Biochemist: The site is a helical surface where exposed leucines and a tyrosine lie among lysines and acidic residues. How does a nanobody cover the greasy part while satisfying the charges around it?

The target is a SiaC family regulatory phosphoprotein domain-containing protein from Bacteroidota: MEDLFYEATHSTPGIALNSSTGTIELYGRSIPENAMNVYKPVLNWLDKYSVQPKETTTLNFKIEFFNTSSSKFILQILKKLEELHRQNFEVKVNWFYNDEDILDLAEDYKELVKIPFAFHEAVLK

The starting nanobody is: QVQLVESGGGLVQVGGSLRLSCVVSGSVSDILSMGWYRQAPGKRREMVADIRGSGKTNYAGSVKGRFTISRDNAKKTSYLQMNNVKPEDTGVYYCRLLGDGDYWGQGTQVTVSS

Here is the predicted structure of the unmutated complex.
């Protein structure tokens, strides 16, 4: 299956989906007018990847800021990772944050999905 | 089928109080937040308040200190207590539930009279 890469813009996140390493990276800012167009390719990729996933799947979440419309798609991504975890594949979320509001949001997501989170304070440039 | 039904709207005098309720029916698996939005005639819909699953709240600057959002998880209900209302608070108030989906109510009218 193919890897996917979308460069960050001022309002849409950078997205790197690597099937050979089982690594998903999201970075930048997510304030799109149409969040479906941004995140549907990620969700479709995850559906295909999950047919034969790597033993370990890692999400590196480096988004500096995201709006409400992005929030539901972020939850949907995490729910797909939770399904892999239920199937006894290793799953890890590395959530990078640069302010307490983002960390508070990350903790809300951690309470909704039963997968391992690691929180990393970082300068996101 | 998820439905949000608002109630408690109506006419209220400047300086008065009103409590809005939003009841969620149907199956909703995960809730990130419940919130209230409003729209005055000729204006865009704006956020008034929201409350996250953790209980943390966020308010528009124009209502902070006057409005209080709360929720009852067992009844899947959110409340907006509106105190010391002003003419600018007039509008249609919409309940929103955000989770694995994005759901809106039909709205309830609030009219502030002098």

Structural biologist: Every structure and outcome here comes from a prediction, and none from an assay. Numbering is sequential along each chain, with no antibody scheme. Each design is compared with the reference, meaning the best design so far.

Biochemist: The nanobody's D100, in CDR3, makes a backbone hydrogen bond to target Q76. What does D100Y do?

Structural biologist: It brings a large predicted gain and becomes the reference. The backbone bond stays, and the tyrosine lies against target Q76 and K79. Their side chains have hydrocarbon stretches below the polar tips, which probably suit a flat ring.

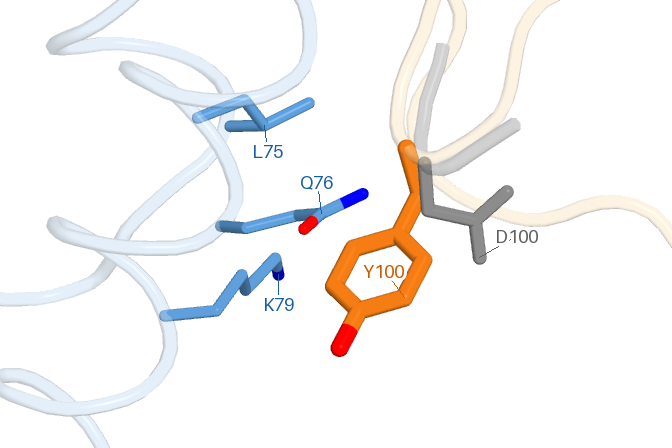
D100Y near target L75, Q76 and K79, with the old side chain gray, the new one orange and target residues blue. Only one of the repeated predictions is pictured each time, with dashes for its possible hydrogen bonds; the text goes by what most predictions agree on, which may be fewer bonds.

Biochemist: G53 in CDR2 has no lasting contact with the target. What about G53I?

Structural biologist: It is expected to enhance affinity, so the reference now carries D100Y/G53I. The isoleucine rests against target D108 and L112, likely covering nonpolar surface that glycine leaves open.

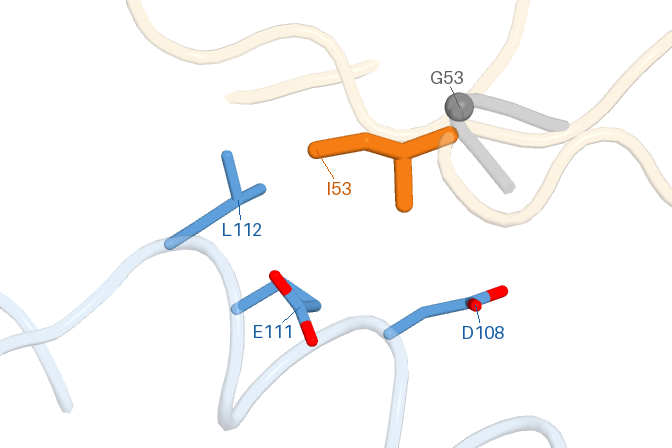
G53I with target D108, E111 and L112.

Biochemist: L98 in CDR3 sits against target T68 and S71. How does L98H fare?

Structural biologist: It is predicted to bind much worse. The histidine touches target T68 and K72 and hydrogen-bonds to S71, and the nanobody's Y100 picks up target L75. However, its R96 loses a hydrogen bond that the reference makes to T68. The rigid, polar ring may fit less well than leucine, despite the added contacts.

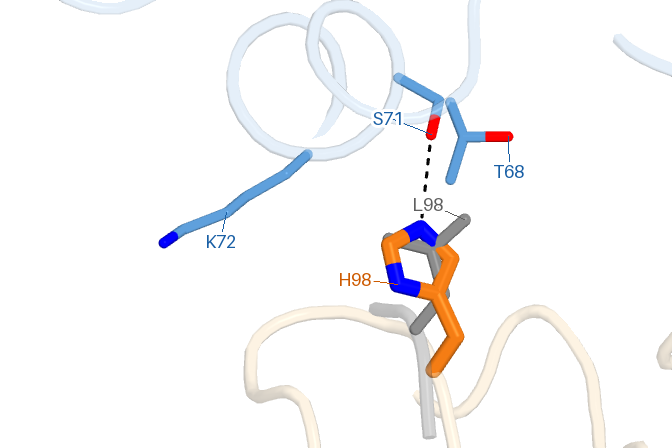
L98H with target T68, S71 and K72.

Biochemist: Its neighbor G99 only grazes target K72 and L75. And G99S?

Structural biologist: That gives a large predicted loss, though serine makes the same faint contacts. The nanobody's S54 gains a hydrogen bond to target D108, while its R96 loses the bond to T68 and its K56 a salt bridge to D101. The local contacts don't explain this, but the loop may need a backbone shape that glycine allows.

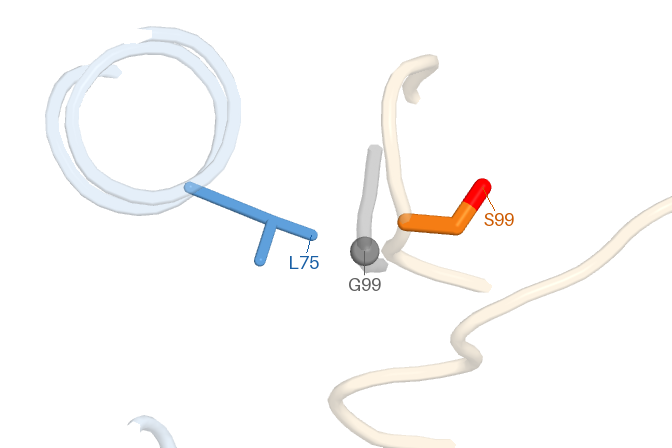
G99S beside target L75.

Biochemist: I31 in CDR1 just brushes target L112. What happens with I31Y?

Structural biologist: Affinity is expected to fall sharply, and the complex has no reliable modelled arrangement. There are no new contacts to interpret, though the isoleucine may help shape CDR1 in a way tyrosine cannot.

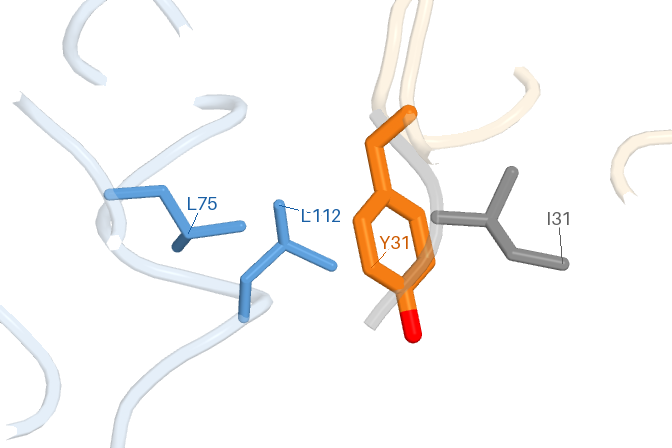
I31Y with target L75 and L112.

Biochemist: D30 in CDR1 lies against target K79 and forms a salt bridge with it. Does D30E change anything?

Structural biologist: It is predicted to bind worse. Glutamate keeps the bridge and also reaches target L75 and L112. Perhaps the longer side chain is costlier to hold still, or brings its charge too near those leucines.

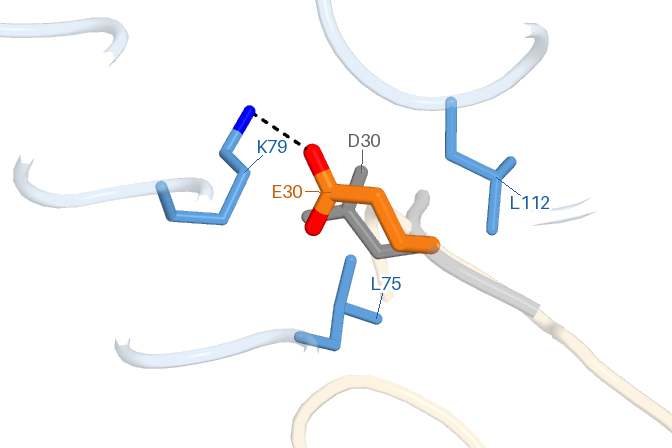
D30E with target L75, K79 and L112.

Biochemist: Y100 lies along target Q76 and K79. What if Y100D restores the aspartate, with I53 still present?

Structural biologist: The predicted loss is large. Aspartate keeps the backbone bond to Q76 and touches target L75, but gives up the ring's packing. The nanobody's S54 gains a bond to target D108, and R96 loses its bond to T68. The ring seems to matter in this background too.

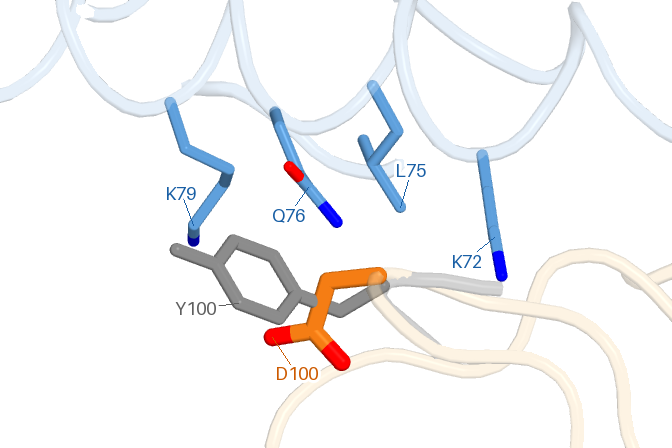
Y100D with target K72, L75, Q76 and K79.

Biochemist: L32 in CDR1 nestles among target S71, L75, Y109 and L112. How about L32V?

Structural biologist: It is expected to reduce affinity greatly, and no trustworthy complex emerges. Valine is shorter and branches next to the backbone, so it may fail to fill this largely hydrophobic patch.

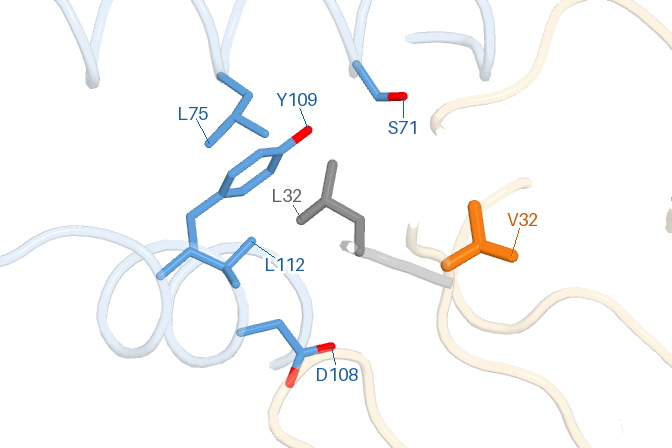
L32V with target S71, L75, D108, Y109 and L112.

Biochemist: Y100S swaps the ring on target Q76 and K79 for a small, neutral side chain. What follows?

Structural biologist: A predicted loss, milder than with aspartate. Serine keeps the backbone bond, and both it and the nanobody's D30 touch target L75, while the bond from R96 to target T68 disappears. Serine is uncharged, so aspartate's charge is unlikely to be the whole problem.

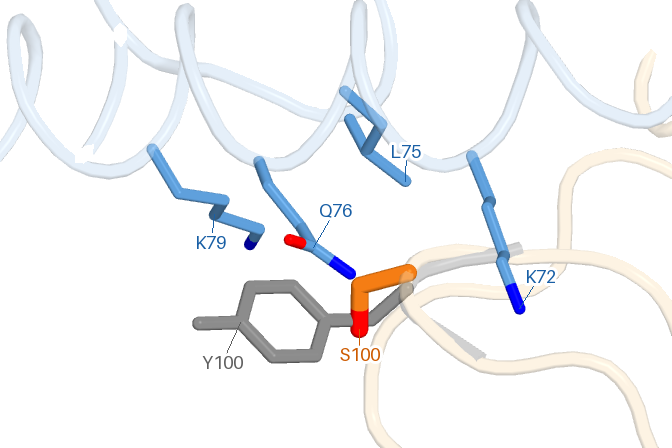
Y100S with target K72, L75, Q76 and K79.

Biochemist: And Y100E, which puts a longer acid where the ring meets target K79?

Structural biologist: This design is also predicted to bind worse. Glutamate holds the backbone bond and touches target L75 and K79, without a salt bridge. The nanobody's K56 loses its bridge to target D101, and L98 its contact with T68. Only tyrosine packs against both Q76 and K79, which may explain its advantage.

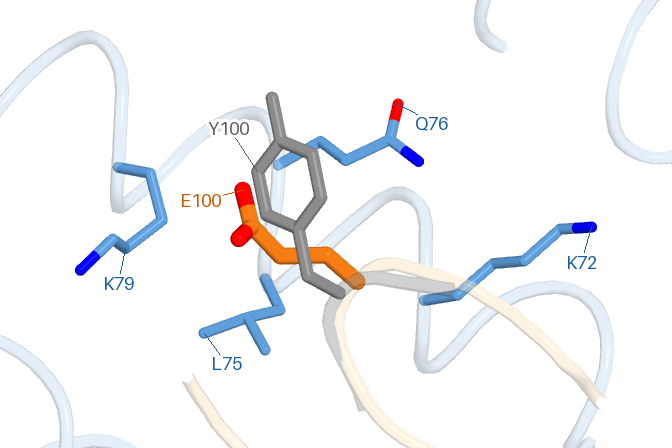
Y100E with target K72, L75, Q76 and K79.

Biochemist: L32F offers a larger hydrophobe where leucine meets target S71, L75, Y109 and L112. What is the result?

Structural biologist: Predicted binding is far weaker, and the nanobody's placement is uncertain. With valine also disfavored, the patch seems to select for shape as well as hydrophobicity.

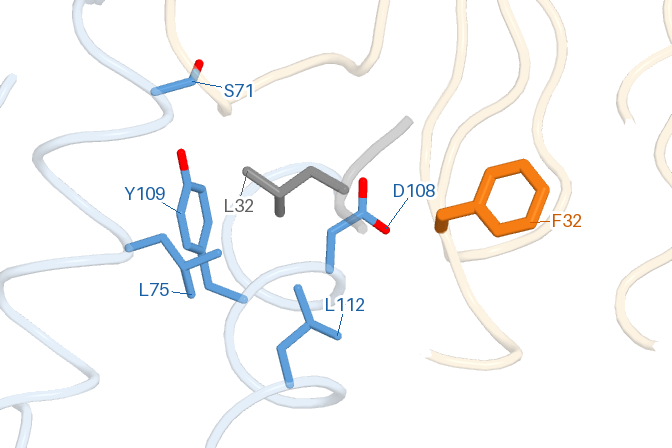
L32F laid onto the reference pose, with target S71, L75, D108, Y109 and L112.

Biochemist: I53 rests on target D108 and L112. What does I53Y do?

Structural biologist: It is expected to reduce affinity substantially. Tyrosine makes no persistent contact with the target, and the nanobody's R96 loses its bond to T68. Glycine apparently offers too little here, while the long ring may not fit where isoleucine does.

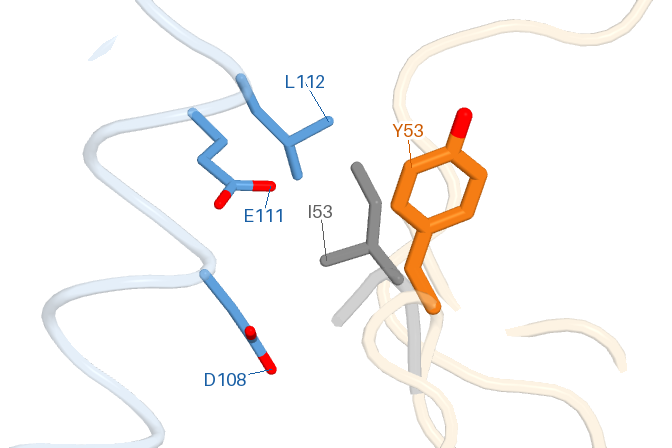
I53Y with target D108, E111 and L112.

Biochemist: D30N keeps the size of the aspartate paired with target K79 but removes its charge. How does it compare?

Structural biologist: It shows a predicted loss. Asparagine still lies against K79, with a hydrogen bond replacing the salt bridge. Taken with glutamate, this suggests that both negative charge and short reach matter.

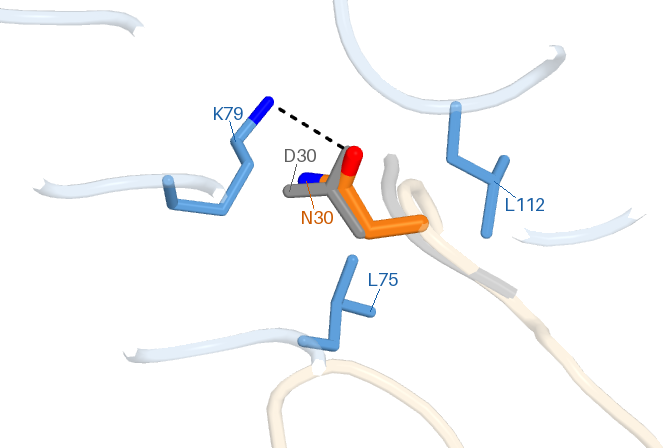
D30N with target L75, K79 and L112.

Biochemist: L98G removes the side chain that meets target T68 and S71. What then?

Structural biologist: The design is predicted to bind far worse and has no dependable pose. Glycine offers no side-chain packing and may loosen CDR3. Since histidine also fares poorly, leucine's nonpolar shape probably matters.

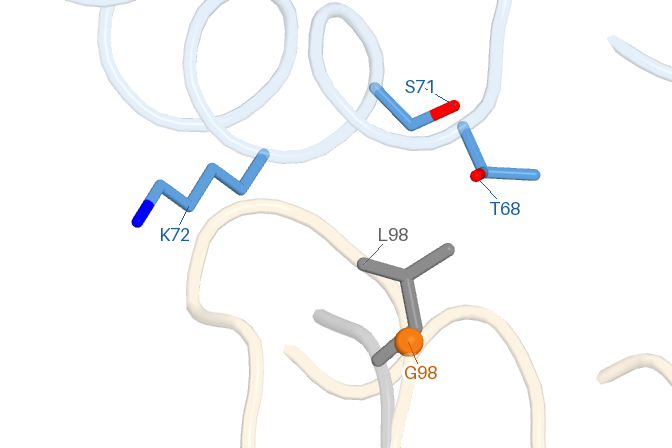
L98G laid onto the reference pose, with target T68, S71 and K72.

Biochemist: L32 touches target L75, Y109 and L112, with the acidic D108 nearby. What about L32R?

Structural biologist: A steep drop in affinity is expected, again without a credible complex. Arginine would probably push a charge into the hydrophobic patch. Smaller, larger and charged replacements all fall well short of leucine.

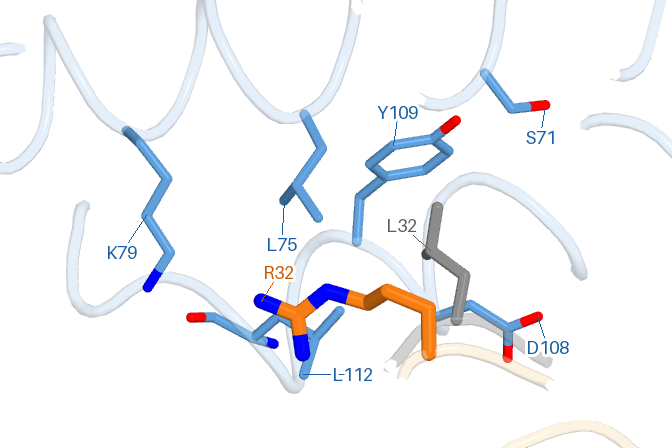
L32R laid onto the reference pose, with target S71, L75, K79, D108, Y109 and L112.

Biochemist: In the reference, CDR3's D102 makes only glancing contact with target K72. And D102I?

Structural biologist: The predicted loss is large. Isoleucine packs against target T68 and K72, and the nanobody's R52 and S54 gain polar links to target D104 and D108, respectively. Meanwhile its L32 loses target S71, and R96 its bond to T68. The contacts give no clear cause, though aspartate may support the loop or complement the nearby lysine.

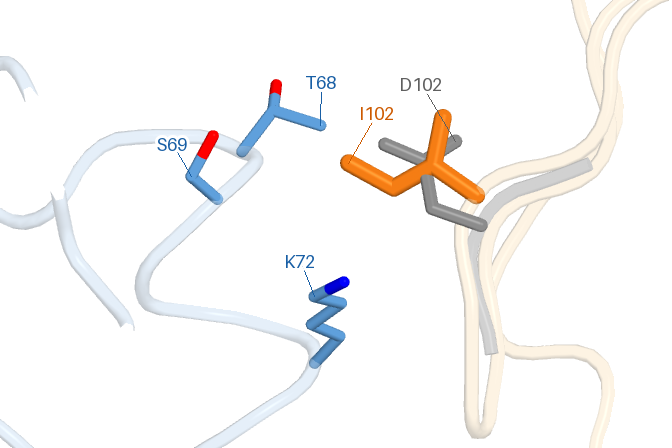
D102I with target T68, S69 and K72.

Biochemist: R96 in CDR3 supplies that hydrogen bond to target T68. How does R96S fare?

Structural biologist: It is predicted to bind much worse, and its docking is unresolved. Serine is probably too short to reach T68. Several other losing designs also lack this bond, although that could be a symptom of a shifted interface.

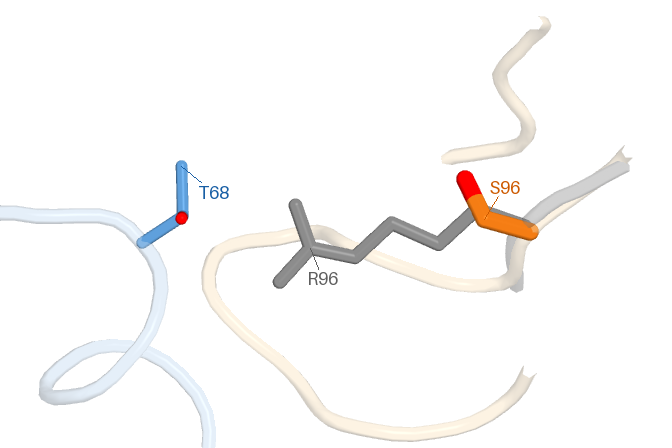
R96S laid onto the reference pose, with target T68.

Biochemist: S54 in CDR2 makes little contact with target D108. What does S54R do?

Structural biologist: It is expected to enhance affinity and becomes the reference. Arginine forms salt bridges with target D104 and D108, hydrogen-bonds to the D104 backbone, and lies against E107 and D108. The nanobody's R52 also gains a bridge to D104, while its L32 loses contact with target S71. A long, positive side chain likely suits this acidic stretch because it can engage neighboring helical turns at once.

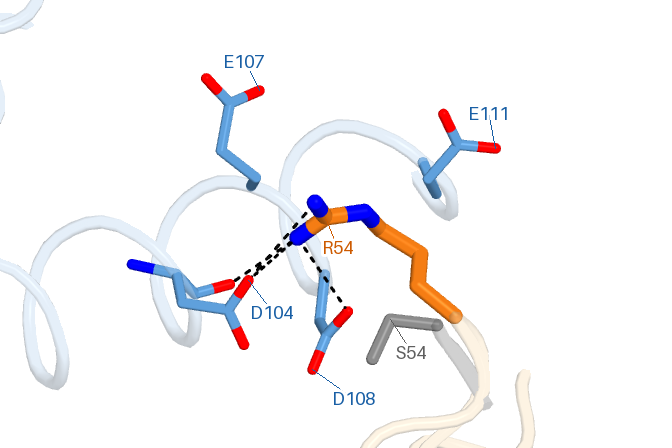
S54R with target D104, E107, D108 and E111.

Biochemist: Which design is best overall?

Structural biologist: The one carrying G53I/S54R/D100Y, which has a confidently modelled interface and is predicted to bind far better than the starting nanobody.

Its sequence is: QVQLVESGGGLVQVGGSLRLSCVVSGSVSDILSMGWYRQAPGKRREMVADIRIRGKTNYAGSVKGRFTISRDNAKKTSYLQMNNVKPEDTGVYYCRLLGYGDYWGQGTQVTVSS

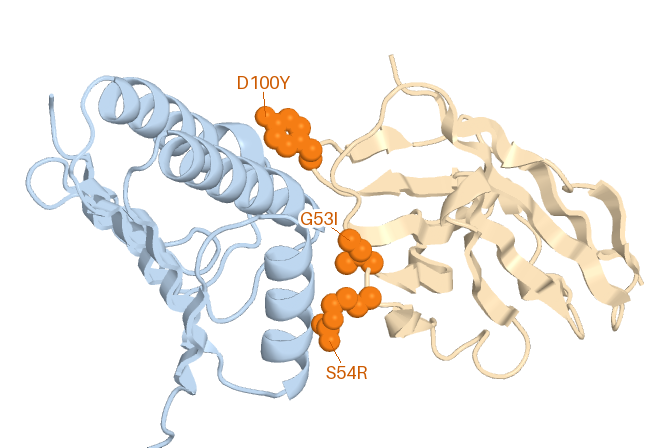
The final complex, with the target pale blue, the nanobody pale orange and the side chains that differ from the start as orange spheres.

Biochemist: So what does this target want from a binder?

Structural biologist: The predictions favor well-fitted aliphatic side chains on its hydrophobic patch: the nanobody's L32 against target L75, Y109 and L112, and I53 against D108, E111 and L112. Along the acidic stretch they favor positive charge, with the nanobody's R52 and R54 pairing with target D104 and D108, and K56 with D101, although only position 54 is tested directly. Target K79 is best served by the short acid D30 and the ring of Y100, which also covers target Q76. Near target T68, the preference is for the nanobody's long hydrogen-bond donor R96 and nonpolar L98.

They argue against aromatic rings at nanobody positions 31, 32, 53 and 98, shortened side chains at 32, 96 and 98, positive charge at 32, a longer or neutral residue at 30, and small or acidic residues at 100. They also favor keeping the nanobody's I31, G99 and D102, which hardly touch the target yet are costly to replace in these models.